Antibody mutations against a bacterial luciferase-like domain-containing protein

An arginine on one of the target's helices stands out at this site, a positive charge among glutamates that is touched by both chains of the starting antibody Fv. The target is a luciferase-like domain-containing protein from bacteria, possibly just one domain of it. All structures and binding outcomes here are computed predictions, and none comes from an assay.

Target sequence: MFYYLTEDRRQAEELLVEVVSPTLGRSVELLRERLLIGTPAECAEKLTRLQAAGVQRVFLWPVEDETSQLVRFHEQVLPQLPS

Starting design: VH: EVQLVESGGGLVQPGGSLRLSCAASGFTVSSNYMSWVRQAPGKGLEWVSVIFKSGHTFYADSVKGRFTISRHNSKNTLYLQMNSLRAEDTAVYYCARDANENDVWGQGTTVTVSS VL: DIVMTQSPSFLSASVGDRVTITCRASQGVNSYVAWYQQKPGKAPKLLIYAASKLGSGVPSRFSGSGSGTEFTLTISSLQPEDFATYYCQQYYDYQQVTFGQGTKLEIK

Co-folded model of the target and the binder:
């Protein structure tokens, strides 16, 4: 699952249009709801819903800025998840 | 200082064309998300169009196929080309730099579409 | 398109009153709602972004709350300069941004 953590909604929408939609061959409307591109809280909520639906593993790929995005995910998303 | 100045508004007949300009100072148009928003007399705000930093453009359904947003990077200017104008396009047109906490708007330019 | 519905359409209040304006989205927009103030003859001015964050230079008497489909703008102690029309906006779908119909606030 692709992810990118940002507080800038316009940047998130641009990444969906420019990078993610062309790469996956899927519409932005579908990807907006399905992927972890947005704020840490938004991403944590989506992951919590997946866990509640029985998903046990999710493989994550940052869209760009690999090192900083991995650190941000660890520091800002993981603490918000249920154990 | 950050500023946007619209120009090119005026009176035009139905079916006519008009090009609005929005000159930016204090920031670079191509490094920002830029939009047009209009307001008919006595009515609310209506989003018209956006151009992304990448150059991708999107339009409200009411103007799609008739209006074109564009920019000229060396002139640091945003444009709205309006074709096949209708009476319902009569409005004050604002250009804006969309941002989280520091939006910028022009003072608007008036377009009147009337016989 | 995501429809933003404001209520009330008109509001009359006295200086010092607490004023609340609501906005409902036709689908979930997370927290990607902004509030704008517009005075007659002027361009709009951002008050609130991300549902609850103050825009630059906005007085602290303005606050926003909500997520998903229900959002509120609150003015904690109304001032004479707050006479204006207020608009909510969703930018969750930034390819099709939409505004609410507006709420005109009159000061008694």
């Amino acid at each position: 699952m692709f992810y990118y953590l940002t507080e800038d909604r316009r940047q998130a929408e641009e990444l969906l249009v420019e990078v993610v939609s062309p790469t996956l061959g899927r519409s932005v409307e579908l990807l907006r709801e399905r992927l972890l591109i947005g704020t840490p809280a938004e991403c944590a909520e989506k992951l919590t819903r997946l866990q509640a639906a029985g998903v046990q593993r999710v493989f994550l790929w940052p869209v760009e800025d690999e090192t900083s995005q991995l650190v941000r995910f660890h520091e800002q998303v993981l603490p918000q998840l249920p154990s | 200082e950050v500023q946007l100045v619209e120009s090119g508004g005026g009176l035009v007949q139905p079916g006519g064309s008009l090009r609005l300009s929005c000159a930016a100072s204090g920031f670079t148009v191509s490094s920002n998300y830029m939009s047009w928003v209009r307001q008919a007399p006595g009515k609310g705000l209506e989003w018209v169009s956006v151009i992304f930093k990448s150059g991708h453009t999107f339009y409200a359904d009411s103007v799609k196929g008739r209006f074109t947003i564009s920019r000229h990077n060396s002139k640091n200017t945003l444009y709205l080309q309006m074709n096949s104008l209708r009476a319902e396009d009569t409005a004050v047109y604002y250009c804006a730099r969309d941002a989280n906490e520091n939006d910028v708007w022009g003072q608007g330019t008036t377009v009147t579409v009337s016989s | 398109d995501i429809v933003m519905t404001q209520s009330p359409s008109f509001l009359s209040a006295s200086v010092g009153d607490r004023v609340t304006i609501t906005c409902r989205a036709s689908q979930g927009v997370n927290s990607y709602v902004a509030w704008y103030q517009q005075k007659p003859g002027k361009a709009p001015k951002l008050l609130i972004y991300a549902a609850s964050k103050l825009g630059s230079g906005v007085p602290s008497r303005f606050s926003g709350s909500g997520s998903g489909t229900e959002f509120t703008l609150t003015i904690s102690s109304l001032q004479p300069e707050d006479f204006a029309t207020y608009y909510c906006q969703q930018y969750y779908d930034y390819q099709q941004v939409t505004f609410g119909q507006g709420t005109k606030l009159e000061i008694k």

The prefixes H: and L: mark the binder's heavy and light chains, and unprefixed numbered residues belong to the target. Numbering is sequential along each chain rather than following an antibody scheme.

That arginine is Arg10, met at the start by H:Tyr33, H:Asp98, H:Asn100, L:Tyr91 and L:Tyr94. CDR-H2 lies along Glu14, Val17 and Glu18, while the light chain reaches Arg9, Glu13, Arg32 and Glu42.

Carrying H:histidine 56 to arginine and H:alanine 99 to aspartate, the first design is predicted to attach less firmly than the start. The arginine trades a hydrogen bond and packing with Glu18 for a salt bridge, while H:99 only grazes Arg10 either way. Nearby, H:Phe52 slips off Val17 and H:Tyr33 stops packing on Glu14, losses that may outweigh the new charge pair. Neither mutation is kept.

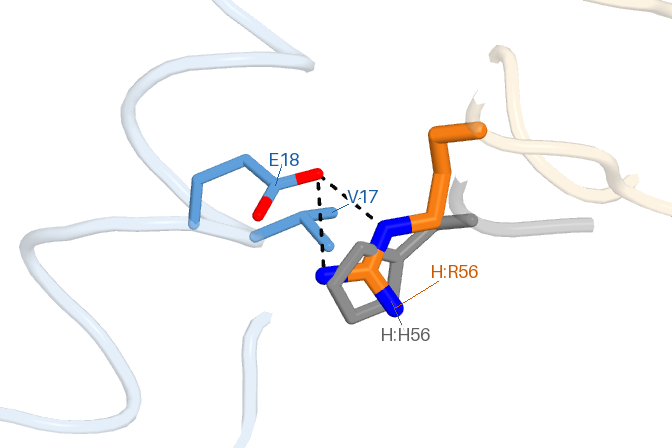
H:histidine 56 to arginine beside Val17 and Glu18, with the old side chain gray, the new one orange and target residues blue. These views use one predicted model apiece and draw its polar contacts as dashes; some don't hold up in repeat predictions, and the text doesn't count them.

Predicted binding under L:tyrosine 32 to tryptophan is improved. This CDR-L1 residue still packs on Arg9 and Glu42 and hydrogen-bonds to Glu42, and now also reaches Thr39 in a target loop. The broader ring probably covers this patch better while still offering a hydrogen-bond donor, although L:Asn30 stops packing on Glu42. This becomes the best design so far.

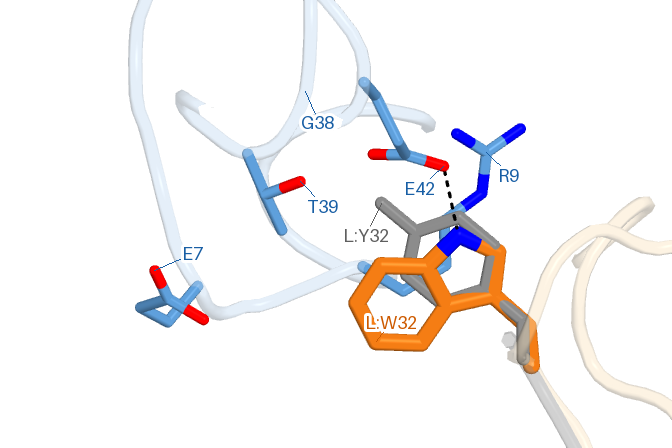
L:tyrosine 32 to tryptophan with Glu7, Arg9, Gly38, Thr39 and Glu42.

With H:serine 54 to arginine, computed affinity holds about steady. The backbone hydrogen bond to Glu14 survives, but the serine's side-chain bonds to Glu14 and Glu18 give way to packing on both and a salt bridge with Glu64. The exchange appears roughly even, and the serine stays.

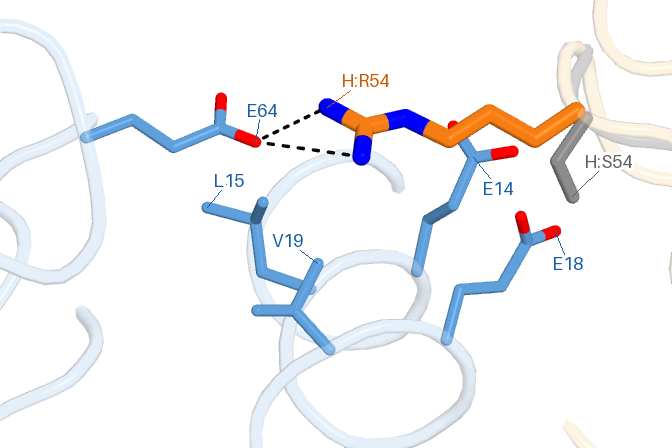
H:serine 54 to arginine with Glu14, Leu15, Glu18, Val19 and Glu64.

The pairing of H:histidine 56 to proline and H:asparagine 100 to aspartate brings a predicted gain in affinity. Proline keeps the packing on Val17 and Glu18 but loses the hydrogen bond. In CDR-H3, aspartate turns a hydrogen bond to Arg10 into a salt bridge. That charge match is a plausible cause, though the two effects cannot be separated. Both mutations are carried forward.

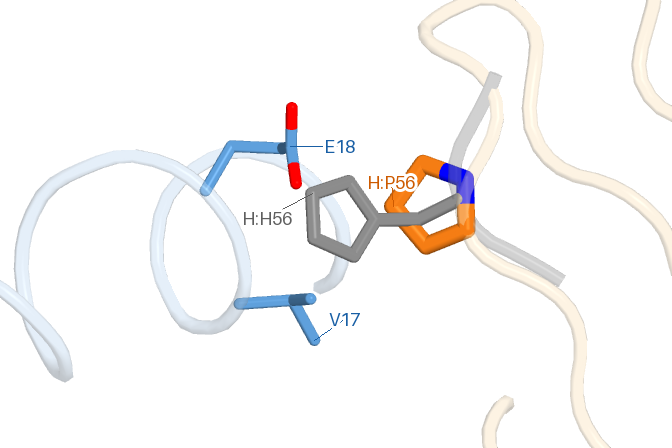
H:histidine 56 to proline next to Val17 and Glu18.

Changing H:phenylalanine 52 to isoleucine is expected to lower affinity sharply. The phenyl ring packs on Glu14 and Val17, whereas isoleucine reaches only Glu14, and L:Gln95 also loses touch with Val17. A shorter, branched side chain seems unable to cover this nonpolar spot between glutamates. The phenylalanine remains.

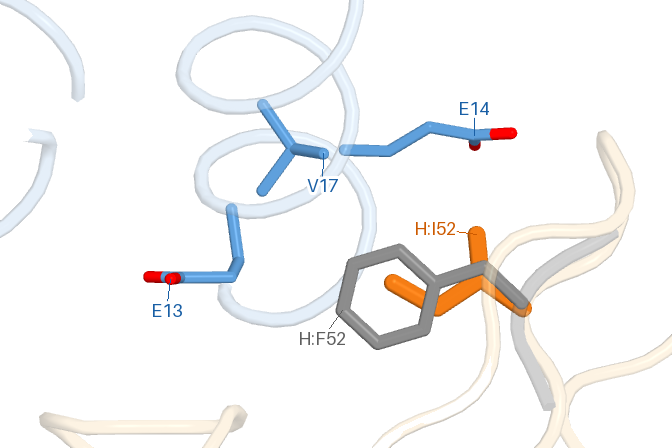
H:phenylalanine 52 to isoleucine with Glu13, Glu14 and Val17.

One would expect the L:tyrosine 91 to asparagine variant to bind more weakly than the best design so far. The tyrosine in CDR-L3 packs on both Arg9 and Arg10, but asparagine holds only Arg9, adding a backbone hydrogen bond. Although H:Asp98 gains a salt bridge with Arg10, L:Tyr92 stops packing on Arg9 and H:Phe52 leaves Val17. The ring may help seat both chains, and it stays.

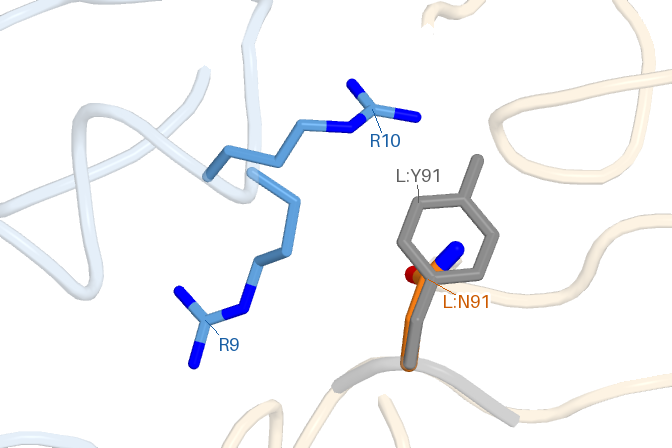
L:tyrosine 91 to asparagine beside Arg9 and Arg10.

Carrying H:proline 56 to serine, H:aspartate 100 to valine, L:tyrosine 92 to aspartate and L:tyrosine 94 to histidine, the binder is predicted to attach far less firmly. No reliable pose emerges, so its new contacts are unknown. It gives up the aspartate that pairs with Arg10 and the tyrosines that lie against Arg9, Arg32, Arg10 and Glu13. No single mutation can be blamed, and all are dropped.

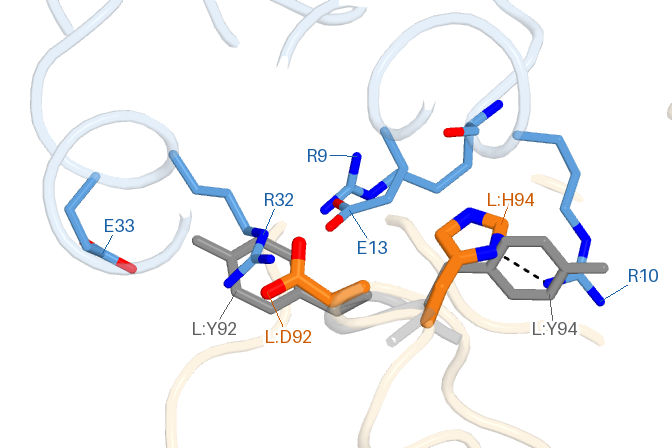
L:tyrosine 94 to histidine and L:tyrosine 92 to aspartate with Arg9, Arg10, Glu13, Arg32 and Glu33.

Modelled binding under H:tyrosine 33 to glutamate, H:proline 56 to asparagine, L:tryptophan 32 to tyrosine and L:tyrosine 91 to aspartate is severely impaired. Again the binder cannot be placed with confidence. Acids might seem natural partners for Arg10, but these replace rings that pack on it, and H:Tyr33 also hydrogen-bonds to Glu14, which a glutamate could repel. The set is discarded.

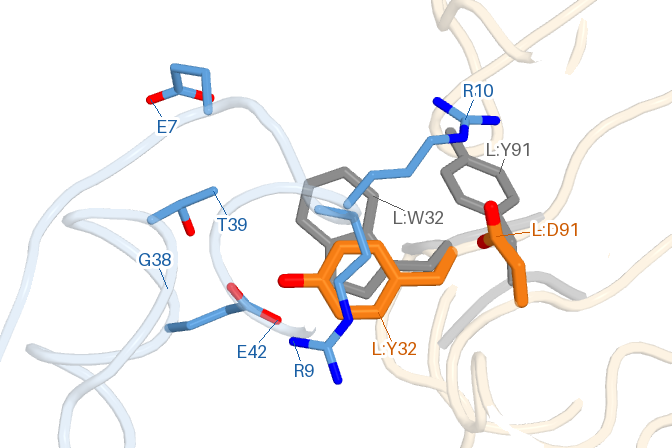
L:tryptophan 32 to tyrosine and L:tyrosine 91 to aspartate, laid onto the earlier design's pose, with Glu7, Arg9, Arg10, Thr39 and Glu42.

With H:asparagine 32 to serine, H:serine 54 to arginine, H:proline 56 to serine and L:aspartate 93 to lysine, predicted affinity rises. H:32 has no steady contact in either form. H:Arg54 again bridges to Glu64, and H:Ser56 replaces proline's packing with side-chain and backbone hydrogen bonds to Glu18. L:Lys93 removes a negative charge near Glu13 and pairs with Glu29, at the price of turning a salt bridge with Arg32 into a like-charge approach. L:Gln95 gains a hydrogen bond to Arg32. The set may suit the acidic surface better overall, but the credit cannot be divided. All four mutations enter the best design so far.

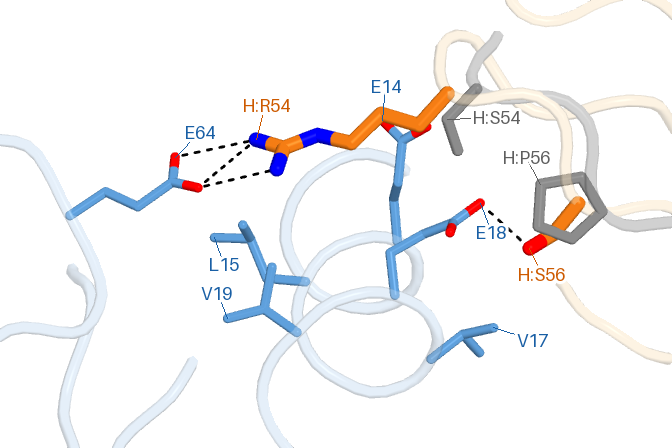
H:serine 54 to arginine and H:proline 56 to serine with Glu14, Val17, Glu18 and Glu64.

The combination of H:phenylalanine 52 to leucine, H:glycine 55 to aspartate, H:aspartate 98 to asparagine and L:lysine 93 to tyrosine brings a large predicted loss of affinity. Leucine, like isoleucine, misses Val17. L:Tyr93 still packs on Arg32 but forfeits the salt bridge with Glu29. H:Asn98 stays against Arg10 without a complementary charge, and H:Asp55 puts an acid at the fringe of Glu18. Any of these could contribute, and none is retained.

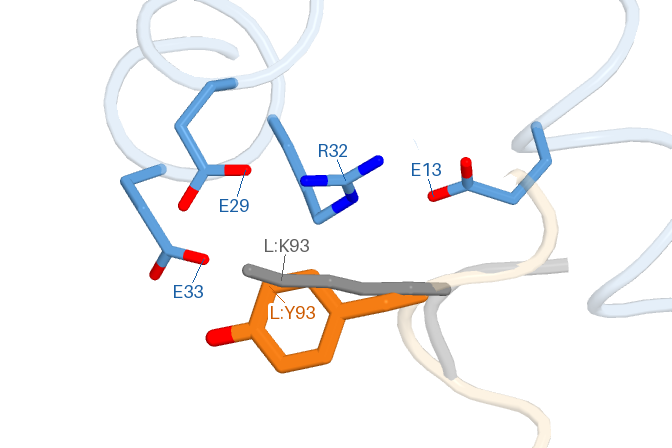
L:lysine 93 to tyrosine with Glu13, Glu29, Arg32 and Glu33.

Together, H:serine 56 to histidine and L:asparagine 30 to serine are expected to lower affinity. Histidine keeps the hydrogen bonds to Glu18 and adds packing on Val17 and Glu18, while L:30 hydrogen-bonds to Glu42 in either form. The contacts do not explain the decline, and the best design so far stands.

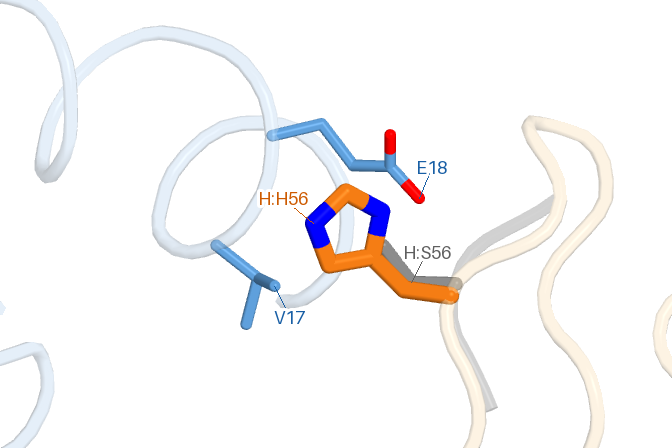
H:serine 56 to histidine beside Val17 and Glu18.

One would expect a design with H:arginine 54 to serine, H:serine 56 to arginine, H:aspartate 100 to serine and L:tryptophan 32 to tyrosine to bind more weakly. H:Arg56 forms a salt bridge with Glu18, but the bridges to Glu64 and Arg10 become local hydrogen bonds, and the contact with Thr39 disappears. Reversing the tryptophan, which helped on its own, probably accounts for part of the loss. These mutations are set aside.

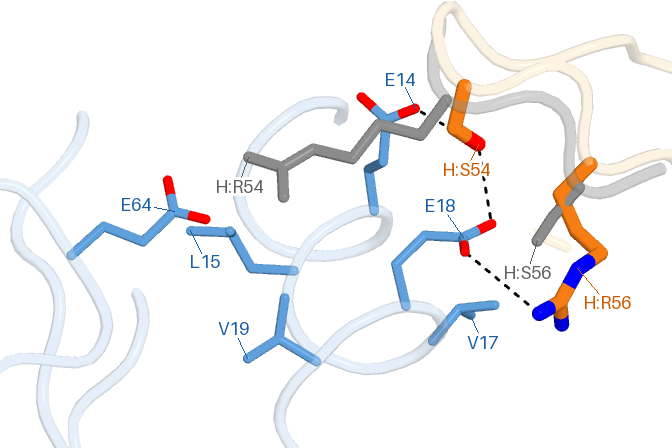
H:arginine 54 to serine and H:serine 56 to arginine with Glu14, Val17, Glu18 and Glu64.

Carrying H:valine 29 to isoleucine, the binder is predicted to attach about as firmly as before. Neither side chain at this CDR-H1 position makes a lasting contact with the target, so the extra methylene presumably has little to act on. The valine stays.

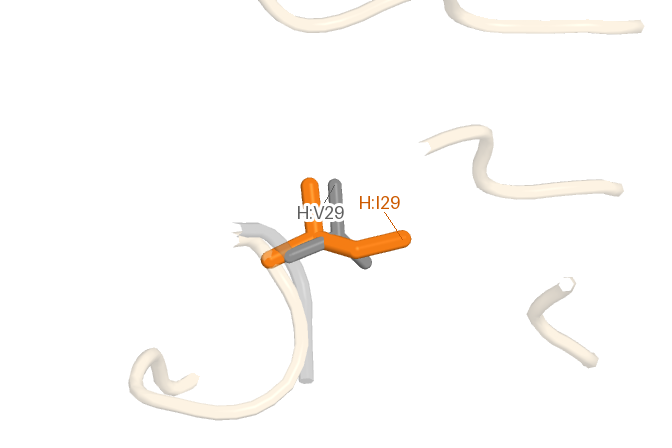
H:valine 29 to isoleucine, with no target residue close enough to be drawn.

Computed binding under H:glycine 55 to asparagine, H:serine 56 to lysine, L:tyrosine 91 to glutamate and L:tyrosine 92 to tryptophan is greatly impaired. L:Trp92 reproduces the tyrosine's contacts, and H:55 still only brushes Glu18. H:Lys56 packs on Val17 and Glu18 but loses the hydrogen bonds, while L:Glu91 swaps packing on Arg9 and Arg10 for a salt bridge with Arg10. Those last two changes are the likelier causes, and the design is not kept.

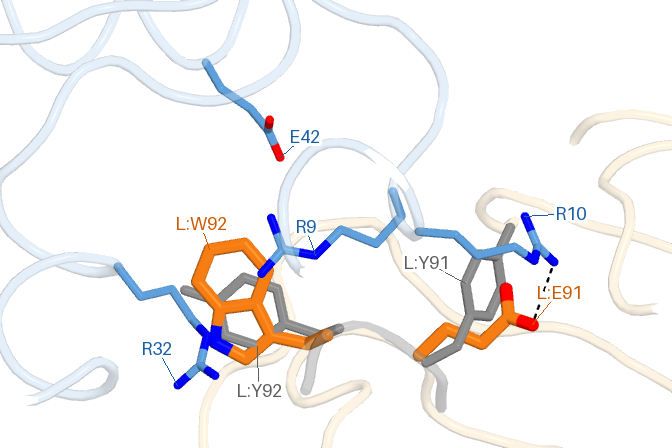
L:tyrosine 92 to tryptophan and L:tyrosine 91 to glutamate with Arg9, Arg10, Arg32 and Glu42.

With L:tyrosine 91 to alanine, predicted affinity falls steeply. The methyl group hardly reaches Arg9 and leaves Arg10 altogether. H:Phe52 again shifts from Val17 to Glu13, and L:Tyr94 loses its backbone hydrogen bond to Glu13. Alongside the milder loss with asparagine, this suggests that the position needs bulk against the arginines. The tyrosine is retained.

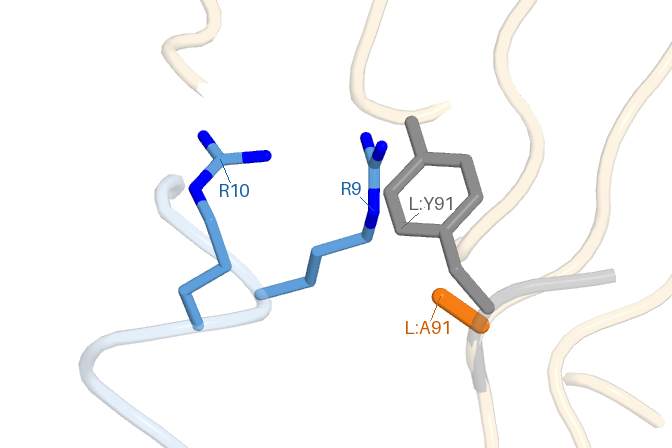
L:tyrosine 91 to alanine beside Arg9 and Arg10.

The pairing of H:arginine 54 to serine and H:phenylalanine 58 to tyrosine brings a predicted loss of affinity. Tyrosine packs on Val17 as phenylalanine does. Serine regains its hydrogen bonds to Glu14 and Glu18 but gives up Glu64, and H:Ser56 loses its backbone bond to Glu18. The arginine, neutral when introduced alone, may matter more beside H:Ser56, or the added hydroxyl at H:58 may carry a cost. Neither mutation is kept.

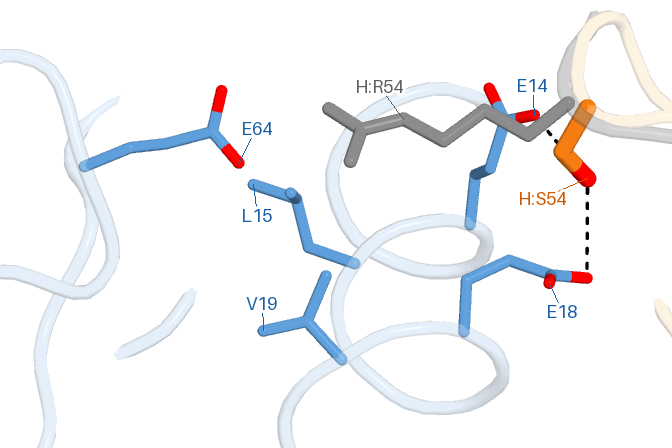
H:arginine 54 to serine with Glu14, Leu15, Glu18, Val19 and Glu64.

The best design overall is therefore the ninth, which differs from the start by H:Ser32, H:Arg54, H:Ser56, H:Asp100, L:Trp32 and L:Lys93. It is predicted to bind far better than the starting design, with moderate confidence in the modelled interface.

Final design: VH: EVQLVESGGGLVQPGGSLRLSCAASGFTVSSSYMSWVRQAPGKGLEWVSVIFKRGSTFYADSVKGRFTISRHNSKNTLYLQMNSLRAEDTAVYYCARDADENDVWGQGTTVTVSS VL: DIVMTQSPSFLSASVGDRVTITCRASQGVNSWVAWYQQKPGKAPKLLIYAASKLGSGVPSRFSGSGSGTEFTLTISSLQPEDFATYYCQQYYKYQQVTFGQGTKLEIK

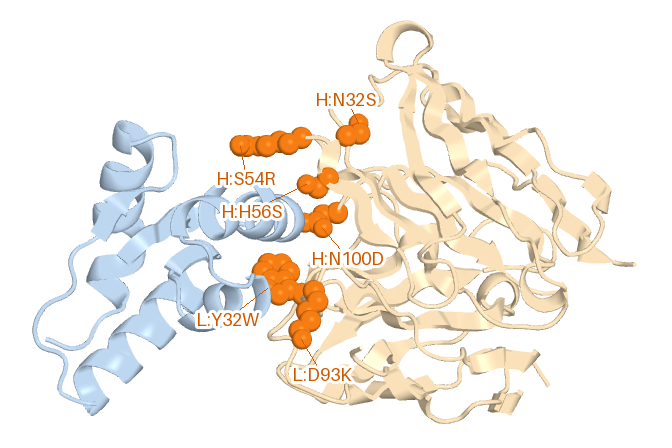
The whole final complex, with the target pale blue, the binder pale orange and the side chains that differ from the start as orange spheres.

Against this target, the predictions favor aromatic rings at the heart of the interface. The clearest cases, each tested alone, are tyrosine at L:91 against Arg9 and Arg10, phenylalanine at H:52 over Glu14 and Val17, and tryptophan at L:32 across Arg9, Thr39 and Glu42. The tyrosines at H:33, L:92 and L:94 also look worth preserving, though they change only alongside other residues.

Around the rings, on less direct evidence, the predictions favor aspartate at H:100 for Arg10, lysine at L:93 for Glu29, and a small hydrogen-bonding residue at H:56 for Glu18, accompanied by arginine at H:54 for Glu64. They argue against aliphatic residues at H:52, smaller or acidic residues at L:91 and, more tentatively, long basic side chains at H:56. Above all, they discourage gaining a salt bridge at the expense of aromatic packing on Arg9, Arg10 or Val17.